The target is an N-acetyltransferase from Eubacteriales.

Target sequence: MYEHIRIETERLVIGNFTNADIIQLHMIMNNEAIMKYVPFAKERTLEECQELMKRILNRYKESTISNFKGFLLLVVAKDNNECVGFVGLFPLTYDTTENELFYGLFEEHYGKGYATEIGKAIIEYGFKNMNINKIVATVNKDNEVSKRVLDKMGMCFEYEIEDEEDSSYDGELMYSIKSIG

Starting minibinder sequence: MKSWRPLYALFSSAFNFDLEEVKEEVKDLSESKLKFLVFYEKKIAKRPELLEIFEEQLEKVRQ

Folding the sequences together gives this model.
């Protein structure tokens, strides 16, 4: 259902990965800044990334409005066609009635306002095209840069997450934004 | 943004885990990461050998 996403912003194009993007996926999966906090991050082969690509593409096909499984999208700069990074919207792991925004940028693209631009675009797409009325994000309480980016996207702090079922989000801050309607 | 959990969920089933490497790498993980890994294996991926490794390490760090 989500096989033909193309979102254009002032400076960026956000869209589906395709098999032609295998090199960009490989760069993402082997980028230290992006993968720093992911457990078991290590150098990945092209073959491993091809398997991951199949799963990314299958999620586009398998997701429906009533059974959204998440998607990962590629972000490209218009002016030079460079991959800037990615953005995703996935069901929150411990509460699949909520949809979590997340993104990653290559370091050379920091400090340009791209994260805010990407987030606003995905939030609008979720509200307008996916019939979602709320999007959430979690952030470590010590991550002042990300908190400011979420604020700039129009997301509001909600609460500090308390771990009631051994989830890993304990101590993280929940941010959300609701559709105005 | 340093959100890692959706990336882990996306790729963890696409890659082969070497259990001996996992046993060593879990020693460097925070309690928070271990709690997610245990939750993820119990509720989603359900891979018994990984779950056992994560549960054992989580118990150690809580002592």
């Amino acid at each position: 259902m989500y096989e033909h996403i193309r979102i254009e912003t002032e400076r960026l194009v956000i869209g589906n990965f395709t098999n032609a993007d295998i090199i960009q996926l490989h760069m993402i999966m082997n980028n230290e800044a992006i993968m720093k906090y992911v457990p078991f991050a290590k150098e990945r082969t092209l073959e491993e990334c091809q398997e991951l690509m199949k799963r990314i593409l299958n999620r586009y096909k398998e997701s429906t409005i009533s059974n959204f499984k998440g998607f990962l999208l590629l972000v490209v700069a218009k002016d030079n066609n460079e991959c800037v990074g990615f953005v995703g919207l996935f069901p929150l792991t411990y509460d699949t009635t909520e949809n979590e925004l997340f993104y990653g940028l290559f370091e050379e693209h920091y400090g340009k306002g791209y994260a805010t631009e990407i987030g606003k675009a995905i939030i609008e797409y979720g509200f307008k095209n996916m019939n979602i009325n709320k999007i959430v994000a979690t952030v470590n309480k010590d991550n002042e840069v990300s908190k400011r980016v979420l604020d700039k996207m129009g997301m509001c702090f909600e609460y500090e997450i308390e771990d009631e079922e051994d989830s890993s989000y304990d101590g993280e801050l929940m941010y959300s934004i609701k559709s105005i309607g | 943004m340093k959100s890692w959990r959706p990336l882990y969920a996306l790729f963890s089933s696409a890659f082969n885990f070497d259990l001996e490497e996992v046993k060593e790498e879990v020693k460097d993980l925070s309690e928070s990461k271990l709690k997610f890994l245990v939750f993820y294996e119990k509720k989603i991926a359900k891979r018994p050998e990984l779950l056992e490794i994560f549960e054992e390490q989580l118990e150690k760090v809580r002592q």

All structures and effects described here were computed from models of the binding interface, and none was measured.

The first variant combined Y8P and F39K. Binder Tyr8, in helix 1, had packed against target Val38, Pro39 and Phe40, and binder Phe39, in helix 3, against target Thr93 and Tyr94. The variant greatly underperformed the starting design in silico, which remained the baseline. It could not be placed reliably on the target. Proline may have distorted the helix, and lysine may have been a poor replacement for a ring, but the effects were not separated.

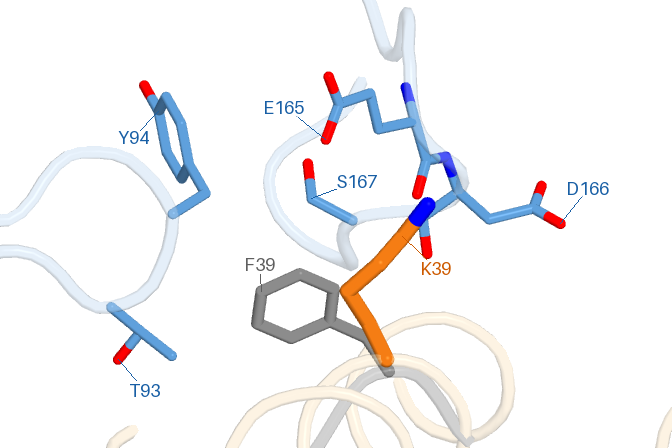
F39K overlaid on the starting pose near target Thr93 and Tyr94, with the old side chain gray, the new one orange and target residues blue. Here and below, any dashes link polar atoms that lie close in one sampled model; the text follows the consensus of the predictions, so the two can differ.

K2N changed the binder's N-terminal loop, where Lys2 had rested on target Tyr37. The substitution was predicted to stabilize the complex and entered the baseline. Asn2 hydrogen-bonded to the backbone of target Leu101, Tyr103 and Thr138 and packed against Phe102, Tyr103 and Val139. Its short amide, both donor and acceptor, probably suited the available backbone groups of these strands.

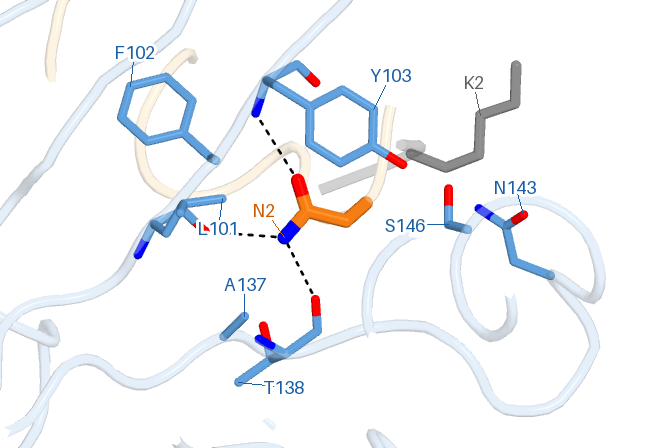
K2N with target Leu101, Phe102, Tyr103 and Thr138.

L29F and F54H came next. Binder Leu29, in a loop, had touched target Pro39 and Phe40, and binder Phe54, in helix 4, had also touched Phe40. The modelled interaction got stronger, and both were carried forward. The new residues kept the same partners, so the contacts did not explain the gain or assign it to either substitution.

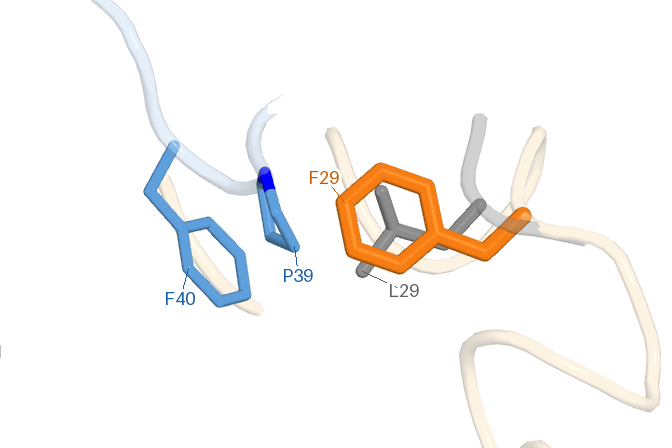
L29F beside target Pro39 and Phe40.

A14P was paired with F29M. Binder Ala14, in helix 1, had packed against target Glu51, Leu52 and Arg55, while binder Phe29 lay on target Pro39 and Phe40. The pair was predicted to diminish binding sharply and was discarded. The methionine kept its partners, but Pro14 lost Glu51, and the backbone hydrogen bond from binder Ser13 to target Arg55 disappeared. Proline, lacking an amide hydrogen, may have disturbed the helix, although losing the ring at 29 could also have mattered.

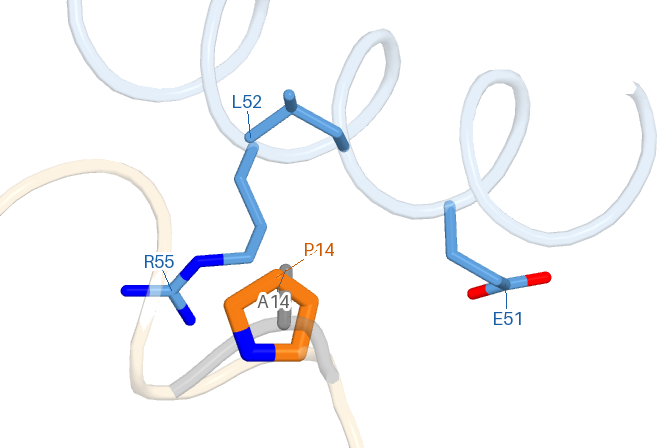
A14P with target Glu51, Leu52 and Arg55.

F39Y added a hydroxyl to binder Phe39, which in this baseline contacted target Thr93, Tyr94 and Ser168. Predicted binding was essentially unchanged, and the baseline stood. The tyrosine kept those contacts and reached target Asp166, suggesting that this fairly polar patch accepted either ring.

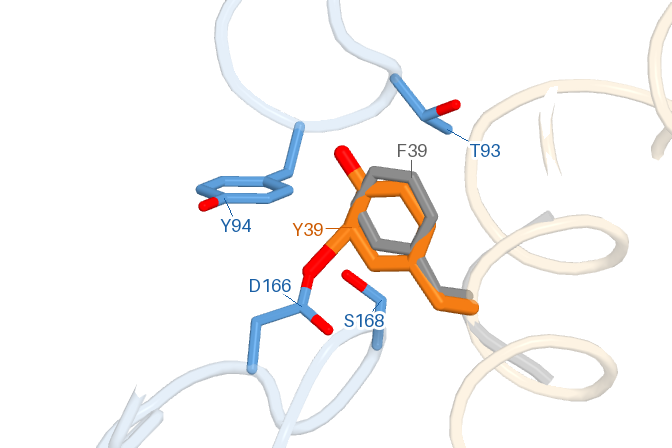
F39Y with target Thr93, Tyr94, Asp166 and Ser168.

S13E replaced binder Ser13, in helix 1, which had hydrogen-bonded to target Arg55 through both side chain and backbone. The variant performed about as well as the baseline in silico and was not adopted. Glu13 retained only the backbone bond and formed no salt bridge, so the serine hydroxyl appeared dispensable.

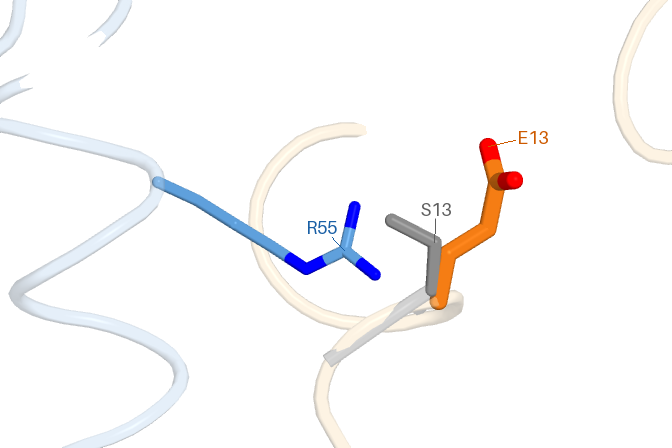
S13E beside target Arg55.

Another variant joined R5K, S13E and F17W. Binder Arg5, in helix 1, had formed a salt bridge with target Glu172, hydrogen-bonded to the Ser168 backbone and packed on Tyr169. Binder Ser13 had bonded to target Arg55, and binder Phe17, in a loop, had touched target Phe40. The modelled interaction held roughly steady, leaving the baseline in place. Lys5 lost the hydrogen bond but kept the salt bridge and Tyr169, Glu13 only grazed Arg55, and Trp17 stayed on Phe40. Preserving the charge at 5 and a ring at 17 may have been sufficient.

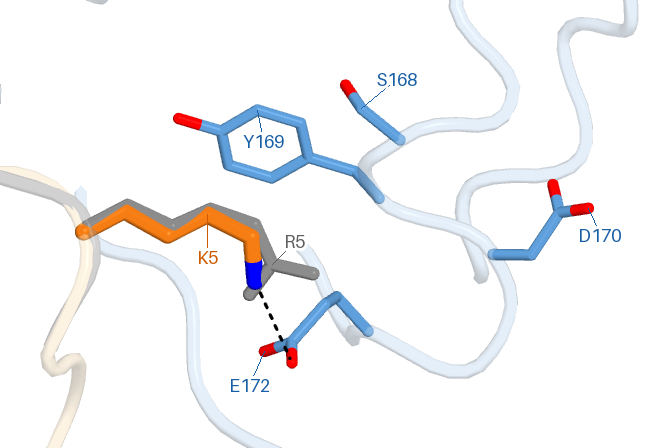
R5K with target Ser168, Tyr169 and Glu172.

F11M altered binder Phe11, which had packed from helix 1 against target Met29, Met35, Val38 and Leu52. It was predicted to have little effect on binding, and the baseline was retained. Met11 lost Leu52 but kept the others, probably because a flexible nonpolar chain could adapt to this hydrophobic patch.

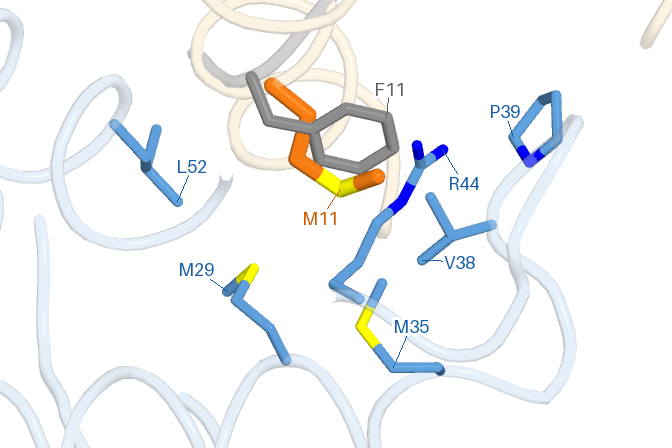
F11M among target Met29, Met35, Val38 and Leu52.

F15M and F39M were introduced together. Binder Phe15, just beyond helix 1, had contacted target Met29, Arg44, Glu48 and Leu52, and binder Phe39 had contacted target Thr93, Tyr94 and Ser168. The modelled interaction got weaker, and neither was kept. Met15 touched only Arg44, and the methionine at 39 lost target Tyr94. Either site, or both, may have needed the broad face of a ring.

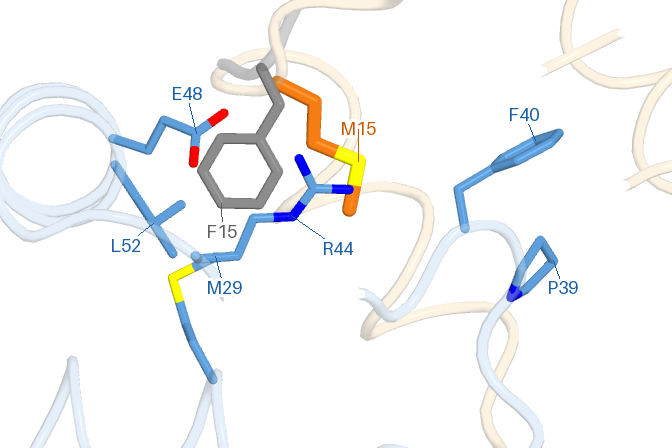
F15M with target Met29, Arg44, Glu48 and Leu52.

F11M, S13E and F39Y were then combined. Binder Phe11 had occupied the hydrophobic patch around target Met35, binder Ser13 had bonded to target Arg55, and binder Phe39 had lain against target Thr93, Tyr94 and Ser168. Although each had been neutral alone, together they outperformed the baseline in silico and replaced it. Met11 again gave up Leu52, and Tyr39 kept the ring's partners. Glu13 now formed a salt bridge with target Arg59, while binder Pro6 and Leu7 gained contact with target Phe90 and Met35, respectively. A small resettling of helix 1 may have allowed this, but no single substitution could be credited.

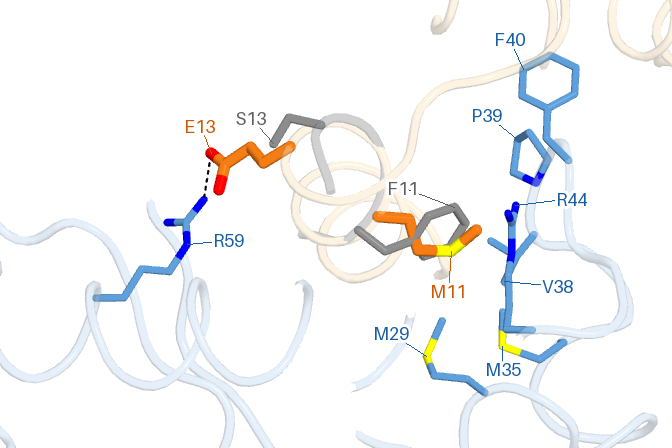
F11M and S13E with target Met29, Met35, Val38 and Arg59.

R5H was tested with L37A. Binder Arg5 had engaged target Ser168, Tyr169 and Glu172, and binder Leu37, in helix 3, had packed on target Pro39 and Phe40. The pair was predicted to destabilize the complex severely and was dropped. His5 still touched Tyr169 and Glu172 but made neither the salt bridge nor the hydrogen bond, and Ala37 had no persistent contact. Lost charge pairing and lost nonpolar packing were both plausible causes.

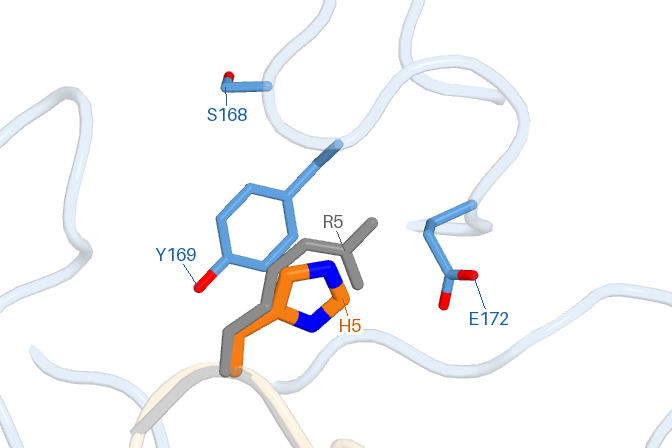
R5H with target Ser168, Tyr169 and Glu172.

R5N and I44L changed the same binder arginine and binder Ile44, in helix 3, which had only brushed target Thr93. This variant fell far short of the baseline in silico and was set aside. Leu44 packed on Thr93, and Asn5 kept the Ser168 backbone bond and Tyr169 contact but lost Glu172. Since lysine had been tolerated without that hydrogen bond, the salt bridge seemed the more important interaction, although position 5 was never changed alone.

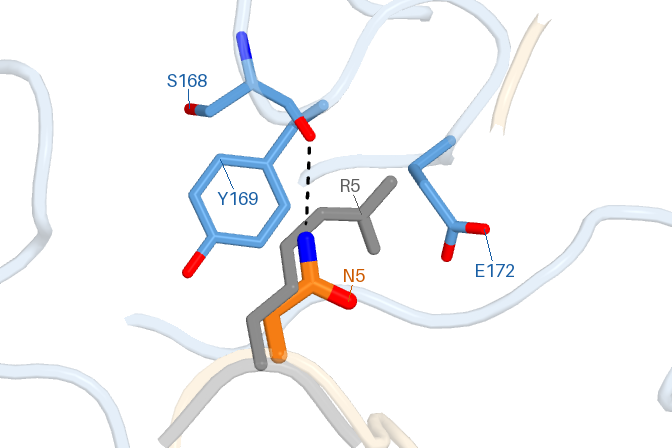
R5N with target Ser168, Tyr169 and Glu172.

E13Y replaced binder Glu13, which had a backbone hydrogen bond to target Arg55 and a salt bridge with Arg59. The modelled interaction became much weaker, so glutamate stayed. Tyr13 packed on Arg55 but made neither polar interaction, and binder Leu7 lost target Met35. Serine had served without a salt bridge, so the ring's bulk may have added to the cost by shifting the helix.

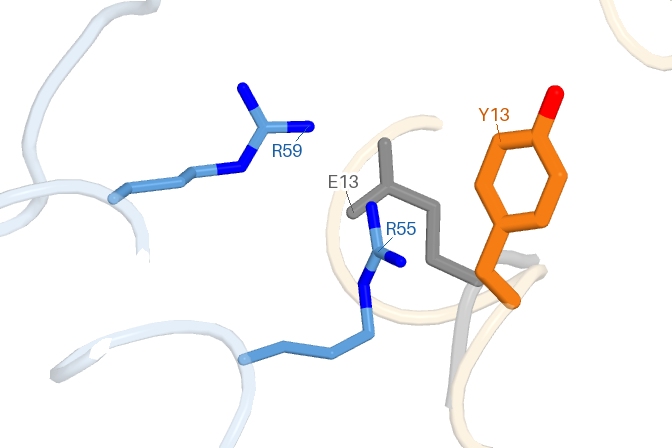
E13Y beside target Arg55 and Arg59.

M1W, L7Y and M11F were made together. Binder Met1 had packed on target Phe86, Tyr103 and Gly104, with a backbone hydrogen bond to Asn143. Binder Leu7 had touched target Met35, and binder Met11 target Met29, Met35 and Val38. A large loss of binding was predicted, and the baseline was kept. Trp1 added a backbone bond to target Ser146, Tyr7 also reached target Met29, Val38, Phe86 and Phe102, and Phe11 exchanged Val38 for Leu52. However, binder Pro6 lost target Phe90, and the Glu13 salt bridge broke. Phe11 had been acceptable earlier, so the combined bulk may have crowded the site.

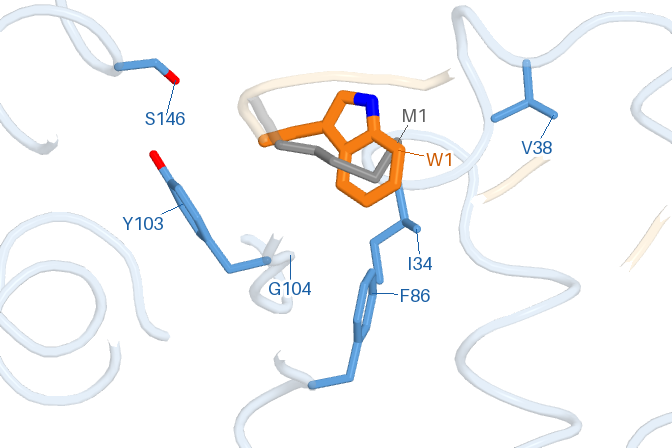
M1W with target Phe86, Tyr103, Gly104 and Ser146.

F15D placed a carboxylate where binder Phe15 had packed against target Met29, Arg44, Glu48 and Leu52. It underperformed the baseline by a wide margin in silico and was not retained. Asp15 formed a salt bridge with Arg44 but lost the packing. The charge pair apparently could not replace the ring's nonpolar surface, and nearby Glu48 may have repelled the aspartate.

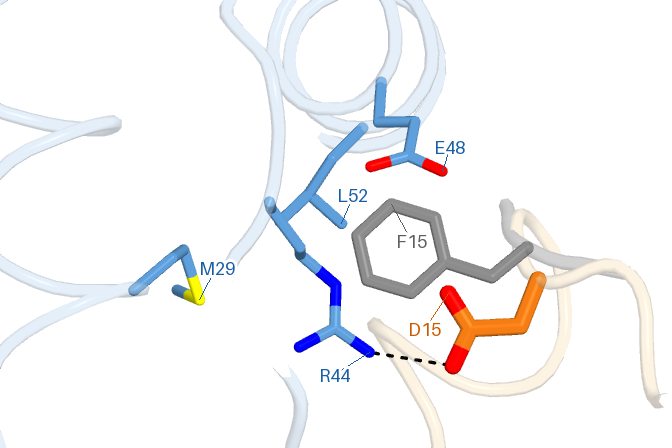
F15D with target Met29, Arg44, Glu48 and Leu52.

The best design carried K2N, F11M, S13E, L29F, F39Y and F54H. It far outperformed the starting design in silico, and its interface was predicted with confidence.

Final sequence: MNSWRPLYALMSEAFNFDLEEVKEEVKDFSESKLKFLVYYEKKIAKRPELLEIHEEQLEKVRQ

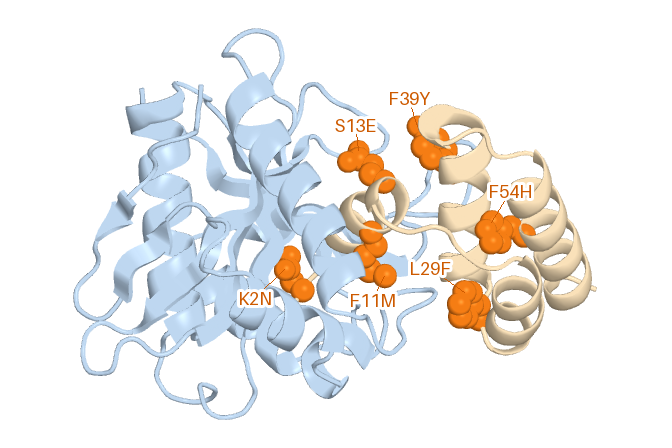
The final complex, with the target pale blue, the binder pale orange and side chains that differ from the start shown as orange spheres.

Overall, the predictions favored an interface carried by binder helix 1 and its flanking loops. They favored asparagine at binder position 2 for the target's strand backbone, a long cationic side chain at 5 for target Glu172, and phenylalanine at 15 against target Met29 and Leu52. Binder position 11 accepted methionine or phenylalanine, 13 serine or glutamate, and 39 phenylalanine or tyrosine, with Met11, Glu13 and Tyr39 preferred as a set. Target Pro39 and Phe40 were covered by binder Trp4, Tyr8, Phe17, Phe29, Leu37 and His54, suggesting a preference for rings and large nonpolar groups there. The models disfavored aspartate at binder position 15 and tyrosine at 13. Less certainly, because the substitutions came in combinations, they also argued against prolines at 8 or 14, losing the charge at 5, shrinking Leu37, removing the ring at 39, and enlarging 1, 7 and 11 together.